# Fitting an antibody to a PIN domain surface

How can one binding site suit exposed leucines, charged lysines and bare peptide backbone at once? The leucines call for nonpolar cover, while the others need polar partners in exchange for the water they lose. This surface of a PIN domain-containing protein from Cyanobacteriota poses that problem to an antibody Fv. Structures and rankings here both come from computed interfaces, with no affinity measured.

Target sequence: MKLLLDTHIWLWYLLGDQRLSSQITTAIADPNTELWLSPISIWETLILAEKRRISLHPDPITWVNLALKTLKTHEAVMNYAIAILNRHISLPHQDPSDRFIVATAIYYGLTLATVDANITSNSAIQTVS

Starting antibody: VH: QVQLQESGPGLVKPSETLSLTCTVSGFDIGRYTIHWVRQAPGKGLEWLGVIDYSGDPSYNTPFTSRLTISVDTSKNQFSLKLSSVTAADTAVYYCARMSILVLDHWGQGTLVTVSS VL: EIVLTQSPDFQSVTPKEKVTITCRASQSVGINLHWYQQKPDQSPKLLIKHASTLESGIPSRFSGSGSGTDFTLTINSLEAEDAATYYCQQSYSFTLTFGQGTKLEIK

Modelled complex:
Amino acid sequence: MKLLLDTHIWLWYLLGDQRLSSQITTAIADPNTELWLSPISIWETLILAEKRRISLHPDPITWVNLALKTLKTHEAVMNYAIAILNRHISLPHQDPSDRFIVATAIYYGLTLATVDANITSNSAIQTVS
Amino acid sequence: QVQLQESGPGLVKPSETLSLTCTVSGFDIGRYTIHWVRQAPGKGLEWLGVIDYSGDPSYNTPFTSRLTISVDTSKNQFSLKLSSVTAADTAVYYCARMSILVLDHWGQGTLVTVSS
Amino acid sequence: EIVLTQSPDFQSVTPKEKVTITCRASQSVGINLHWYQQKPDQSPKLLIKHASTLESGIPSRFSGSGSGTDFTLTINSLEAEDAATYYCQQSYSFTLTFGQGTKLEIK
């Protein structure tokens, strides 16, 4: 399985948050699973820390660099095709970062780990929740 | 099969440098980090540090001045050097693979005795 | 530094009994707390990952529970082969730390 982690799934896993389902935890733990992460999730994480919605020690930049070293993922590189695809996805009322992550999953043929009901209910998007 | 094997001299003189090698096989070294952990006789486990395949180490704070961890990716080998050793550095030294925040596979360990 | 304190340090136990070992963290580690078994002259072996997930190939008599600061390893119906030292370990801080260990012996 090729699994793209959305931003809060990635954070919950690294911080040991109990909101993470056993299904997602099992999928991440499977040695046959290829983990993917978008640069958008790094950007979102830094914004959340800047707005004091999360606390990352010793500081957000250091934390992110340690996290990326410790949990190895394939970087889902942004490109023009993903940006264009972002505007064609049927996801009304989603913020831009969520739309980019979904477009990324579609572009690279990845399964998206997410608990967002607006995304999991969309049959065009392959998800684990 | 995931395998890790430590090797090196069993005896090191005080003030000299302890040098160990961890040879790994059965997994893509680009997807995991390698950790070094030691255990003094009759004592608990002590984390020393970590490295990834890019050669970027991180060390436990007490060891930052004496410890060097490195990798030779062409040989699937990780190395540990600990300088200026004393009897307190006598321990079994382990290398272990971290997968998904857990040390899921450990080498068998190698005893290093620091003695004159 | 996140300090992990295990209890008890040592326990002499009767086969077939239930054994409980605790681990307390000096600050919250979420569920990023793991348990290892080490038999004499052997390397540590992963038993429980992420507080409660049993590692593949580990007998179902082992279980883990807890989150935040308080964690428990349970062995239901102890077997003679379970005589070992047990360590908890956290990976929340990227600077890994271990508990001091709990040694189990068979009566």
């Amino acid at each position: 399985m090729k699994l793209l982690l959305d931003t809060h799934i990635w954070l919950w896993y690294l911080l040991g948050d109990q909101r993470l389902s056993s299904q997602i935890t099992t999928a991440i733990a499977d040695p046959n699973t290829e983990l993917w992460l978008s640069p958008i999730s790094i950007w979102e994480t830094l914004i959340l820390a800047e707005k004091r919605r999360i606390s990352l020690h010793p500081d957000p930049i250091t934390w992110v660099n340690l996290a990326l070293k410790t949990l190895k993922t394939h970087e889902a590189v942004m490109n023009y095709a993903i940006a264009i695809l972002n505007r064609h996805i049927s996801l009304p009322h989603q913020d831009p970062s969520d739309r980019f992550i979904v477009a990324t999953a579609i572009y690279y043929g990845l399964t998206l780990a997410t608990v967002d009901a607006n995304i999991t209910s969309n049959s065009a998007i392959q998800t684990v929740s | 099969q995931v395998q890790l094997q430590e090797s090196g001299p069993g005896l090191v003189k005080p003030s000299e440098t302890l040098s160990l090698t961890c040879t790994v096989s059965g997994f893509d070294i680009g997807r995991y980090t390698i950790h070094w952990v030691r255990q003094a006789p009759g004592k608990g486990l002590e984390w020393l540090g970590v490295i990834d395949y890019s050669g970027d180490p991180s060390y436990n704070t007490p060891f930052t001045s004496r410890l060097t961890i490195s990798v030779d990716t062409s040989k699937n080998q990780f190395s540990l050097k600990l300088s200026s050793v004393t009897a307190a550095d006598t321990a079994v030294y382990y290398c272990a693979r971290m997968s998904i925040l857990v040390l899921d596979h450990w080498g068998q360990g190698t005893l290093v005795t620091v003695s004159s | 530094e996140i300090v992990l304190t295990q209890s008890p340090d040592f326990q002499s136990v009767t086969p077939k009994e239930k054994v409980t070992i605790t681990c307390r963290a000096s600050q919250s580690v979420g569920i990023n707390l793991h348990w290892y078994q080490q038999k004499p002259d052997q390397s540590p072996k992963l038993l429980i990952k992420h507080a409660s997930t049993l590692e593949s190939g580990i007998p179902s008599r082992f279980s883990g529970s807890g989150s935040g600061t308080d964690f428990t390893l349970t062995i239901n119906s102890l077997e003679a082969e379970d005589a070992a030292t047990y360590y908890c370990q956290q990976s929340y801080s990227f600077t890994l730390t271990f508990g001091q260990g709990t040694k189990l012996e068979i009566k």

Numbering runs sequentially along each chain. Each variant is made from, and compared with, the reference, meaning the best design so far.

## 1. Light-chain Y92F

What happens when Y92F takes the hydroxyl off this CDR-L3 tyrosine? The variant ranks far worse. Light-chain Y92 rests against target L15, and the variant cannot be placed reliably. Phenylalanine keeps the ring, so that contact does not explain the drop.

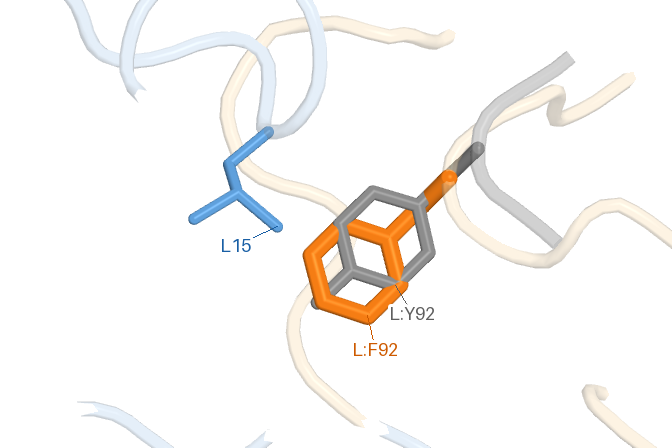
Light-chain Y92F beside target L15, with the old side chain gray, the new one orange and the target blue. These views use one predicted model apiece and draw its polar contacts as dashes; the discussion ignores those that don't recur across predictions.

## 2. Heavy-chain D52W

How does CDR-H2 respond to D52W? The predicted effect is strongly negative. The aspartate lies against target K69 and K72, forming a salt bridge with K72. Tryptophan gives no dependable pose, plausibly because it removes a complementary charge and adds bulk.

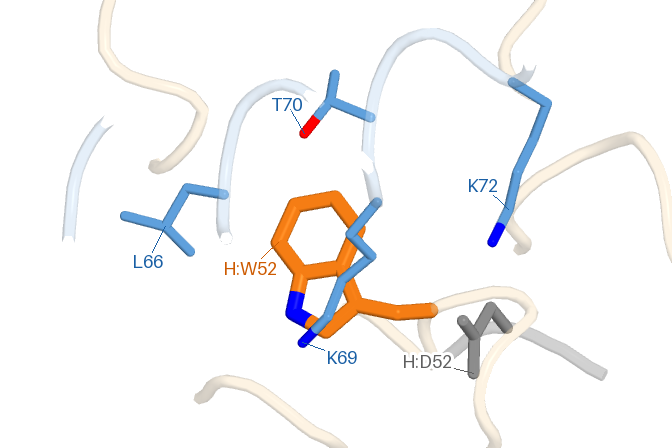
Heavy-chain D52W laid onto the reference pose, near target K69 and K72.

## 3. Heavy-chain M98V

Does the shorter, branched side chain of M98V suit CDR-H3? It ranks far worse. Methionine only grazes target T70, yet with valine the docking becomes uncertain. Methionine may support the loop's shape, though the contacts cannot show this.

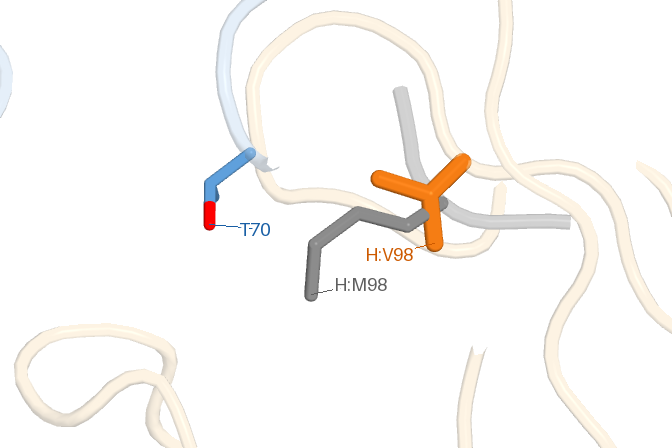
Heavy-chain M98V beside target T70.

## 4. Heavy-chain R31S

What does R31S do in CDR-H1? Its predicted effect is large and negative. The arginine merely brushes target T33, L35 and K72, but serine leaves no trustworthy model of the complex. Such faint contacts offer no clear explanation.

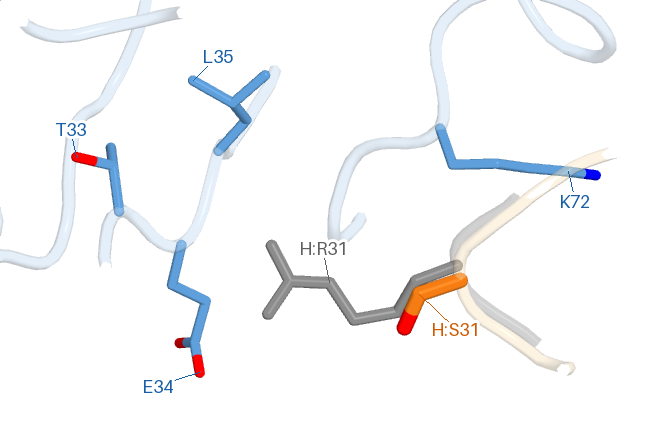
Heavy-chain R31S laid onto the reference pose, near target T33, L35 and K72.

## 5. Heavy-chain S58Y

Is there a place for a ring in CDR-H2, through S58Y? This variant ranks better and becomes the reference. Serine's hydrogen bond to target K69 gives way to tyrosine packing against L66, on a target helix. Covering that leucine seems to outweigh losing both this bond and a backbone hydrogen bond from heavy-chain I100 to target Y13.

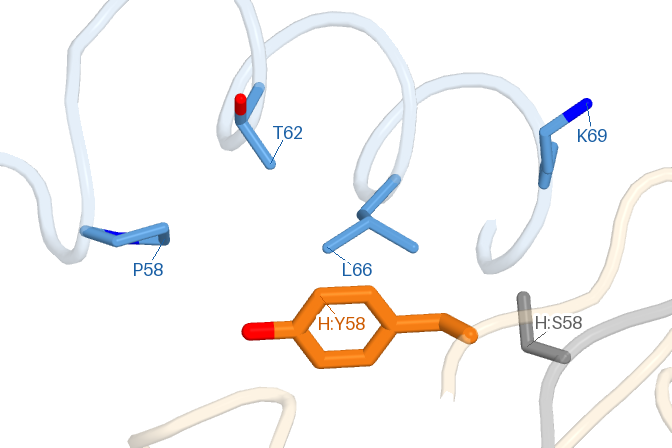
Heavy-chain S58Y with target P58, T62, L66 and K69.

## 6. Heavy-chain M98L

How does M98L, which roughly preserves size, fare? It ranks worse. Both side chains hardly reach target T70, and light-chain F94 gains contact with target L14, so the contacts do not account for the decline. Since valine also loses ground, this CDR-H3 position may prefer an unbranched chain.

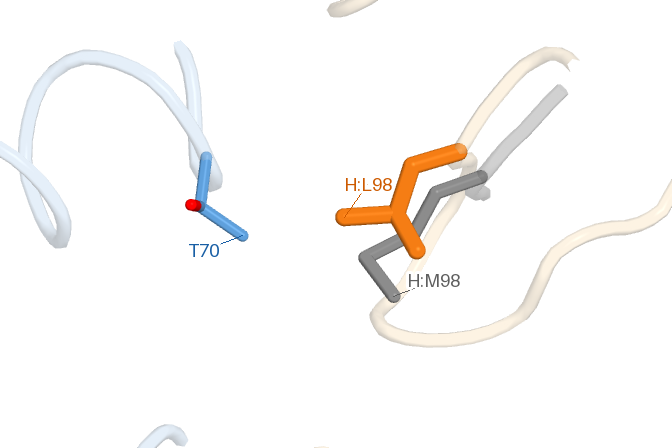
Heavy-chain M98L beside target T70.

## 7. Light-chain Y92F/F94M

What if Y92F/F94M changes two CDR-L3 aromatics together? The pair ranks far worse, with no reliable pose. In the reference, light-chain Y92 meets target L15, while F94 covers target W63, L66, A67 and T70. A ring plausibly suits that largely nonpolar helix face, but Y92F alone already costs heavily, so the share due to F94M is unknown.

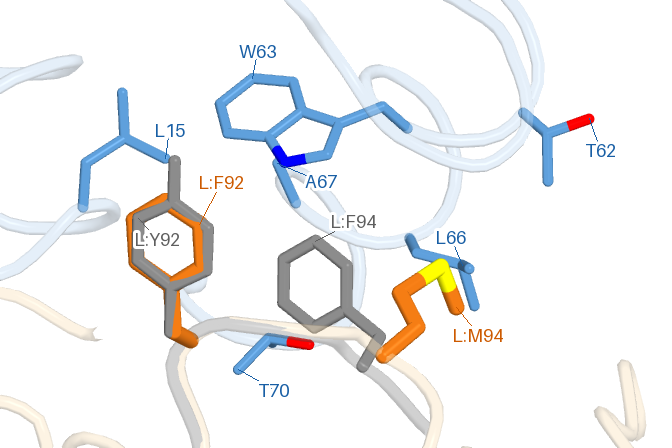
Light-chain Y92F/F94M laid onto the reference pose, near target L15, W63, L66, A67 and T70.

## 8. Heavy-chain D56T with light-chain Y92F

And if light-chain Y92F accompanies heavy-chain D56T in CDR-H2? The predicted effect is again strongly negative. The reference has a salt bridge from the aspartate to target K69 and the tyrosine against target L15, whereas the variant has no convincing placement. Y92F could explain this alone, leaving threonine's effect unresolved.

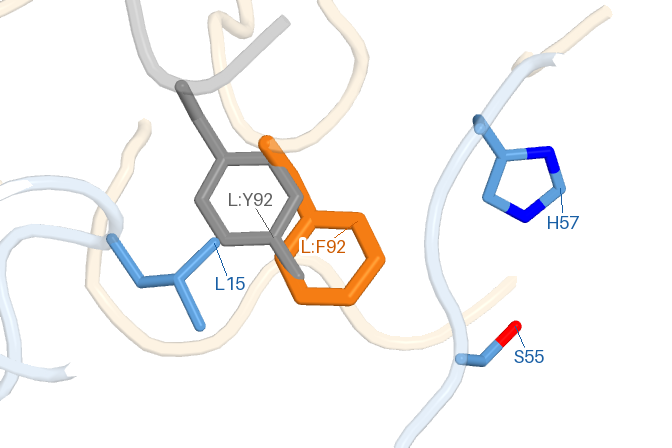
Light-chain Y92F with target L15, S55 and H57.

## 9. Heavy-chain L101V

What comes of shortening a CDR-H3 side chain with L101V? The variant ranks far worse. Leucine nestles against target Y13 and L14, and with valine the complex is no longer confidently modelled. Valine may be too short to fill that nonpolar spot.

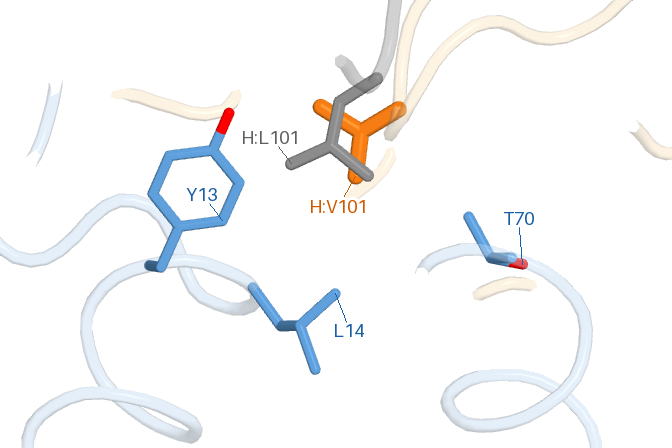
Heavy-chain L101V with target Y13, L14 and T70.

## 10. Heavy-chain S54D with light-chain I31T

How do heavy-chain S54D in CDR-H2 and light-chain I31T in CDR-L1 combine? Together they rank worse. The serine hydrogen-bonds to target K69, while aspartate finds no lasting contact despite its complementary charge. Threonine keeps isoleucine's backbone bond to target G16 and its packing on Q18, but trades packing on G16 for another hydrogen bond. This variant alone cannot separate the two mutations.

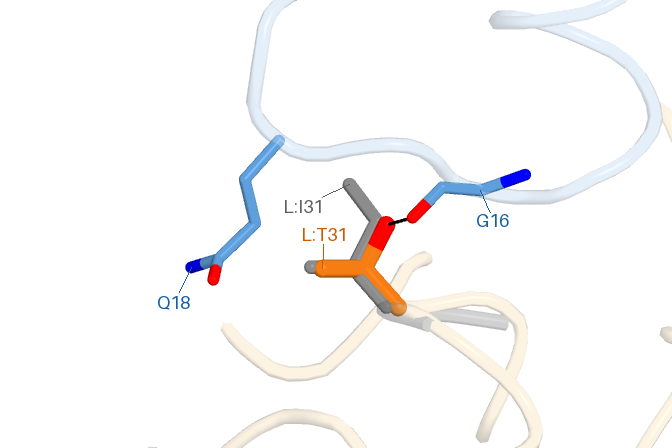
Light-chain I31T with target G16 and Q18.

## 11. Heavy-chain G30S/D56G

What follows when G30S/D56G adds a side chain in CDR-H1 and removes one in CDR-H2? The predicted effect is positive, and both mutations enter the reference. Heavy-chain position 30 goes from skimming target K72 to hydrogen-bonding it through the backbone. The aspartate's salt bridge to target K69 disappears, but the backbones of heavy-chain G55 and G56 now bond to that lysine. Backbone carbonyls may serve these lysines well, though neither mutation can take sole credit.

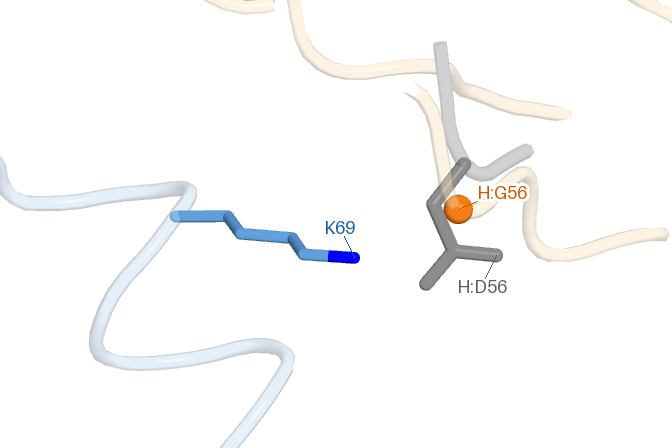
Heavy-chain D56G beside target K69.

## 12. Heavy-chain I100K

How does CDR-H3 take the charge introduced by I100K? The variant ranks better and is the new reference. Isoleucine packs only against target A29. Lysine lies along target I28, A29 and L35, hydrogen-bonds to the backbone of I28, D30 and T33, and bonds to Y13 through its own backbone. Its hydrocarbon stem probably supplies the packing while its amine reaches a cluster of carbonyls.

Elsewhere, heavy-chain R31 gains packing and a hydrogen bond with target H74, and heavy-chain D52 gains a salt bridge to target K69. Light-chain I31 loses contact with target Q18.

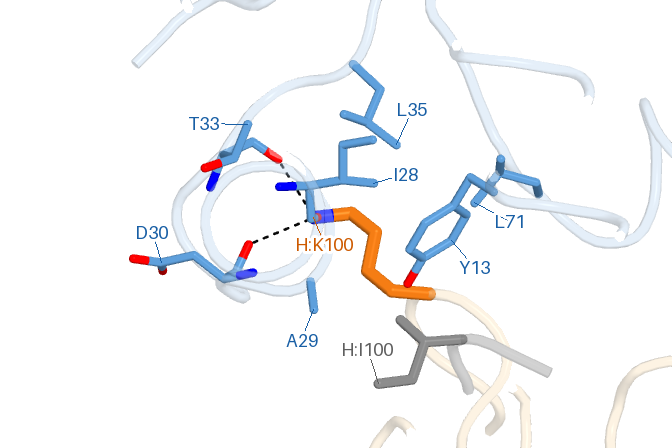
Heavy-chain I100K with target Y13, I28, A29, D30, T33 and L35.

## 13. Light-chain I31T

What does I31T do on its own? It ranks about the same, so the reference stays. Threonine gives up packing on target G16 and T25 but keeps the backbone-to-backbone bond with G16, which may matter more. Heavy-chain R31 switches its hydrogen bond from target H74 to the backbone of T73. This casts suspicion on S54D in variant 10, although the background differs.

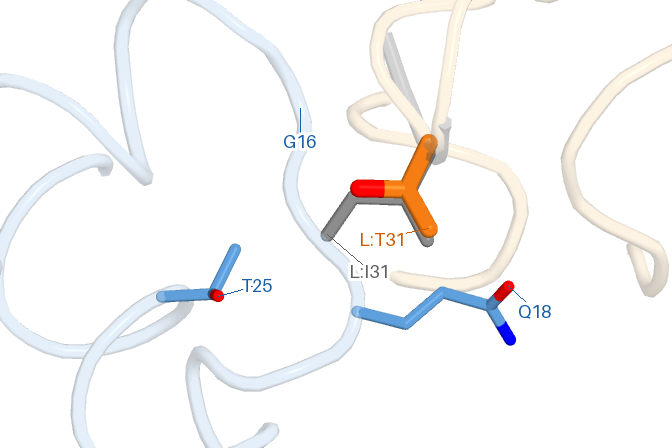
Light-chain I31T with target G16, Q18 and T25.

## 14. Heavy-chain Y58W/K100W

What do two tryptophans bring in Y58W/K100W? The predicted effect is strongly negative. Heavy-chain W58 extends tyrosine's contact with target L66 to P58 and T62. Heavy-chain W100 rests on target Y13 and A29 but makes none of lysine's hydrogen bonds. In addition, heavy-chain R31 loses target H74, and heavy-chain L101 loses target Y13. The missing lysine bonds are a likely cause, but neither mutation is tested alone.

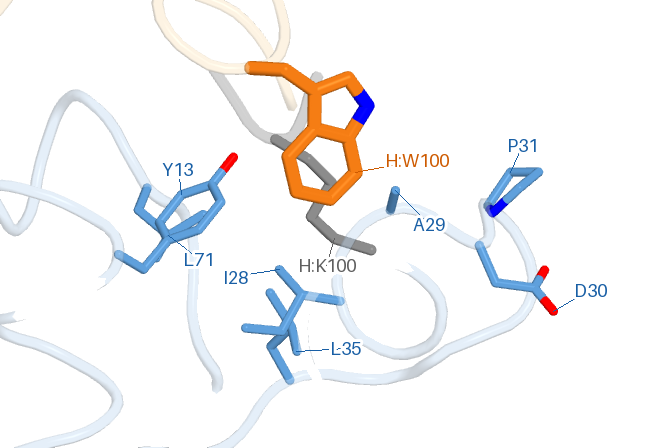
Heavy-chain K100W with target Y13, I28, A29, D30 and L35.

## 15. Heavy-chain G56D with light-chain I31T

What if heavy-chain G56D returns the aspartate alongside light-chain I31T? The predicted effect is about neutral, and neither is kept. Glycine, only marginally touching target K69 in this reference, gives way to a salt bridge and a backbone hydrogen bond. However, heavy-chain D52 loses its salt bridge to that lysine and G55 its hydrogen bond, suggesting that the lysine simply swaps partners. Threonine again keeps the backbone bond to target G16 while shedding the packing.

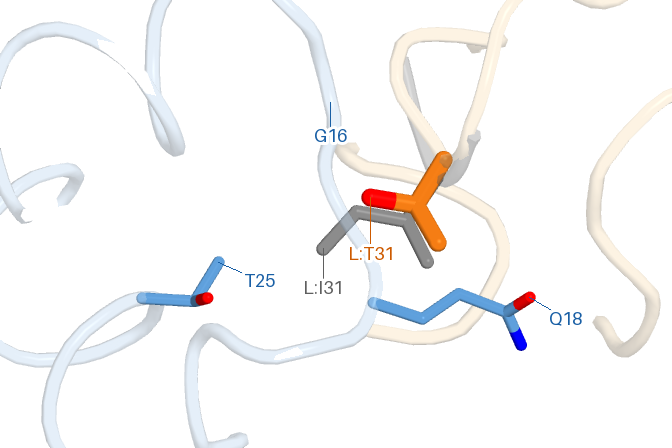
Light-chain I31T near target G16, Q18 and T25.

## 16. Heavy-chain L101F

Does the larger side chain of L101F suit CDR-H3? It ranks far worse. Phenylalanine retains target Y13 and L14 and adds T70 and L71, while light-chain N32 loses its packing on target G16. Wider contact need not mean better fit: with valine also ranking far worse, the space appears to match leucine's size and shape.

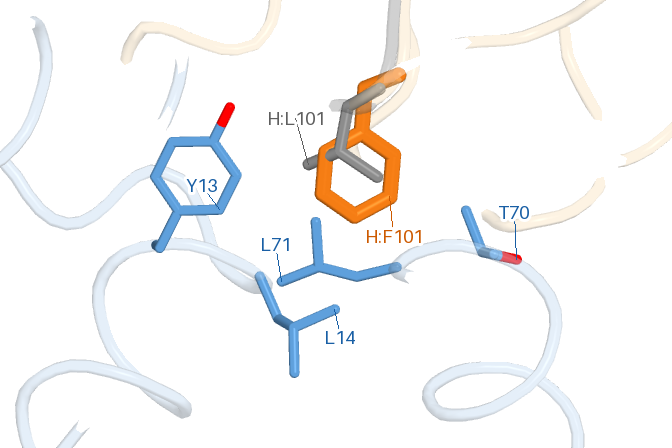
Heavy-chain L101F with target Y13, L14, T70 and L71.

## 17. Light-chain I31V

What changes when I31V trims one carbon in CDR-L1? The ranking is essentially unchanged, and the reference stands. Valine keeps the backbone bond and packing with target G16 but loses T25, a contact that again seems dispensable.

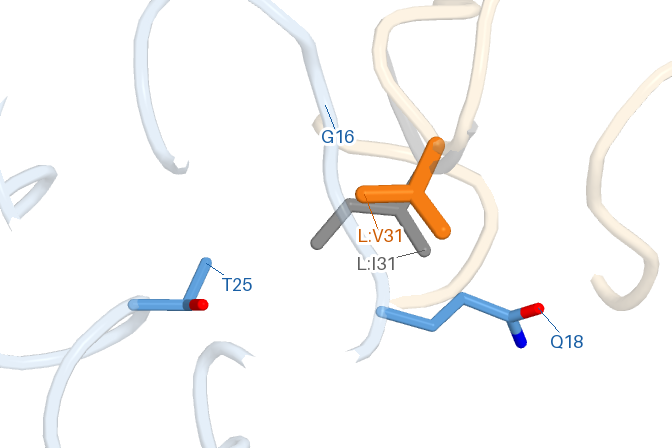
Light-chain I31V with target G16, Q18 and T25.

## The resulting design

The best design is variant 12, carrying heavy-chain G30S/D56G/S58Y/I100K with an unchanged light chain. It ranks far better than the start, and its interface is predicted with confidence.

Its sequence: VH: QVQLQESGPGLVKPSETLSLTCTVSGFDISRYTIHWVRQAPGKGLEWLGVIDYSGGPYYNTPFTSRLTISVDTSKNQFSLKLSSVTAADTAVYYCARMSKLVLDHWGQGTLVTVSS VL: EIVLTQSPDFQSVTPKEKVTITCRASQSVGINLHWYQQKPDQSPKLLIKHASTLESGIPSRFSGSGSGTDFTLTINSLEAEDAATYYCQQSYSFTLTFGQGTKLEIK

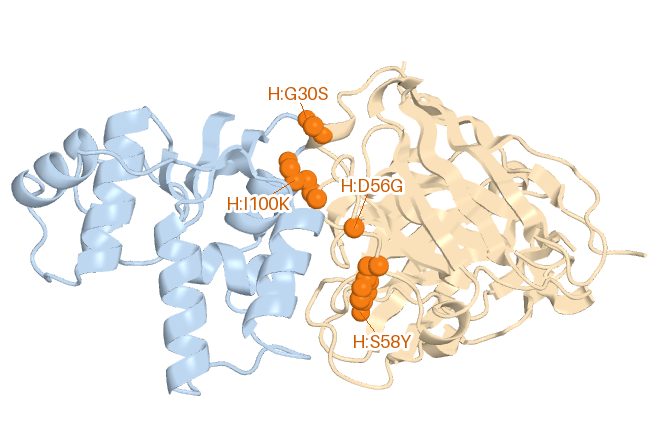
The whole final complex, with the target pale blue, the antibody pale orange and side chains that differ from the start as orange spheres.

## What this target wants from a binder

The predictions favor well-fitted cover for the nonpolar patches: leucine at heavy-chain 101 against target Y13 and L14, tyrosine at heavy-chain 58 on target L66, and tyrosine at light-chain 92 on target L15. Light-chain F94 covers the helix around target W63, though it is never varied alone.

For the polar parts, they favor lysine at heavy-chain 100, reaching the target backbone at I28, D30 and T33, and aspartate at heavy-chain 52, pairing with target K69 and K72. They also favor keeping heavy-chain R31 and M98, and probably S54. Light-chain 31 accepts isoleucine, valine or threonine, each keeping the backbone bond to target G16, and heavy-chain 56 appears to accept glycine or aspartate.

The predictions argue against resizing heavy-chain L101, removing the hydroxyl of light-chain Y92, and placing tryptophan at heavy-chain 52, or at 58 and 100 together.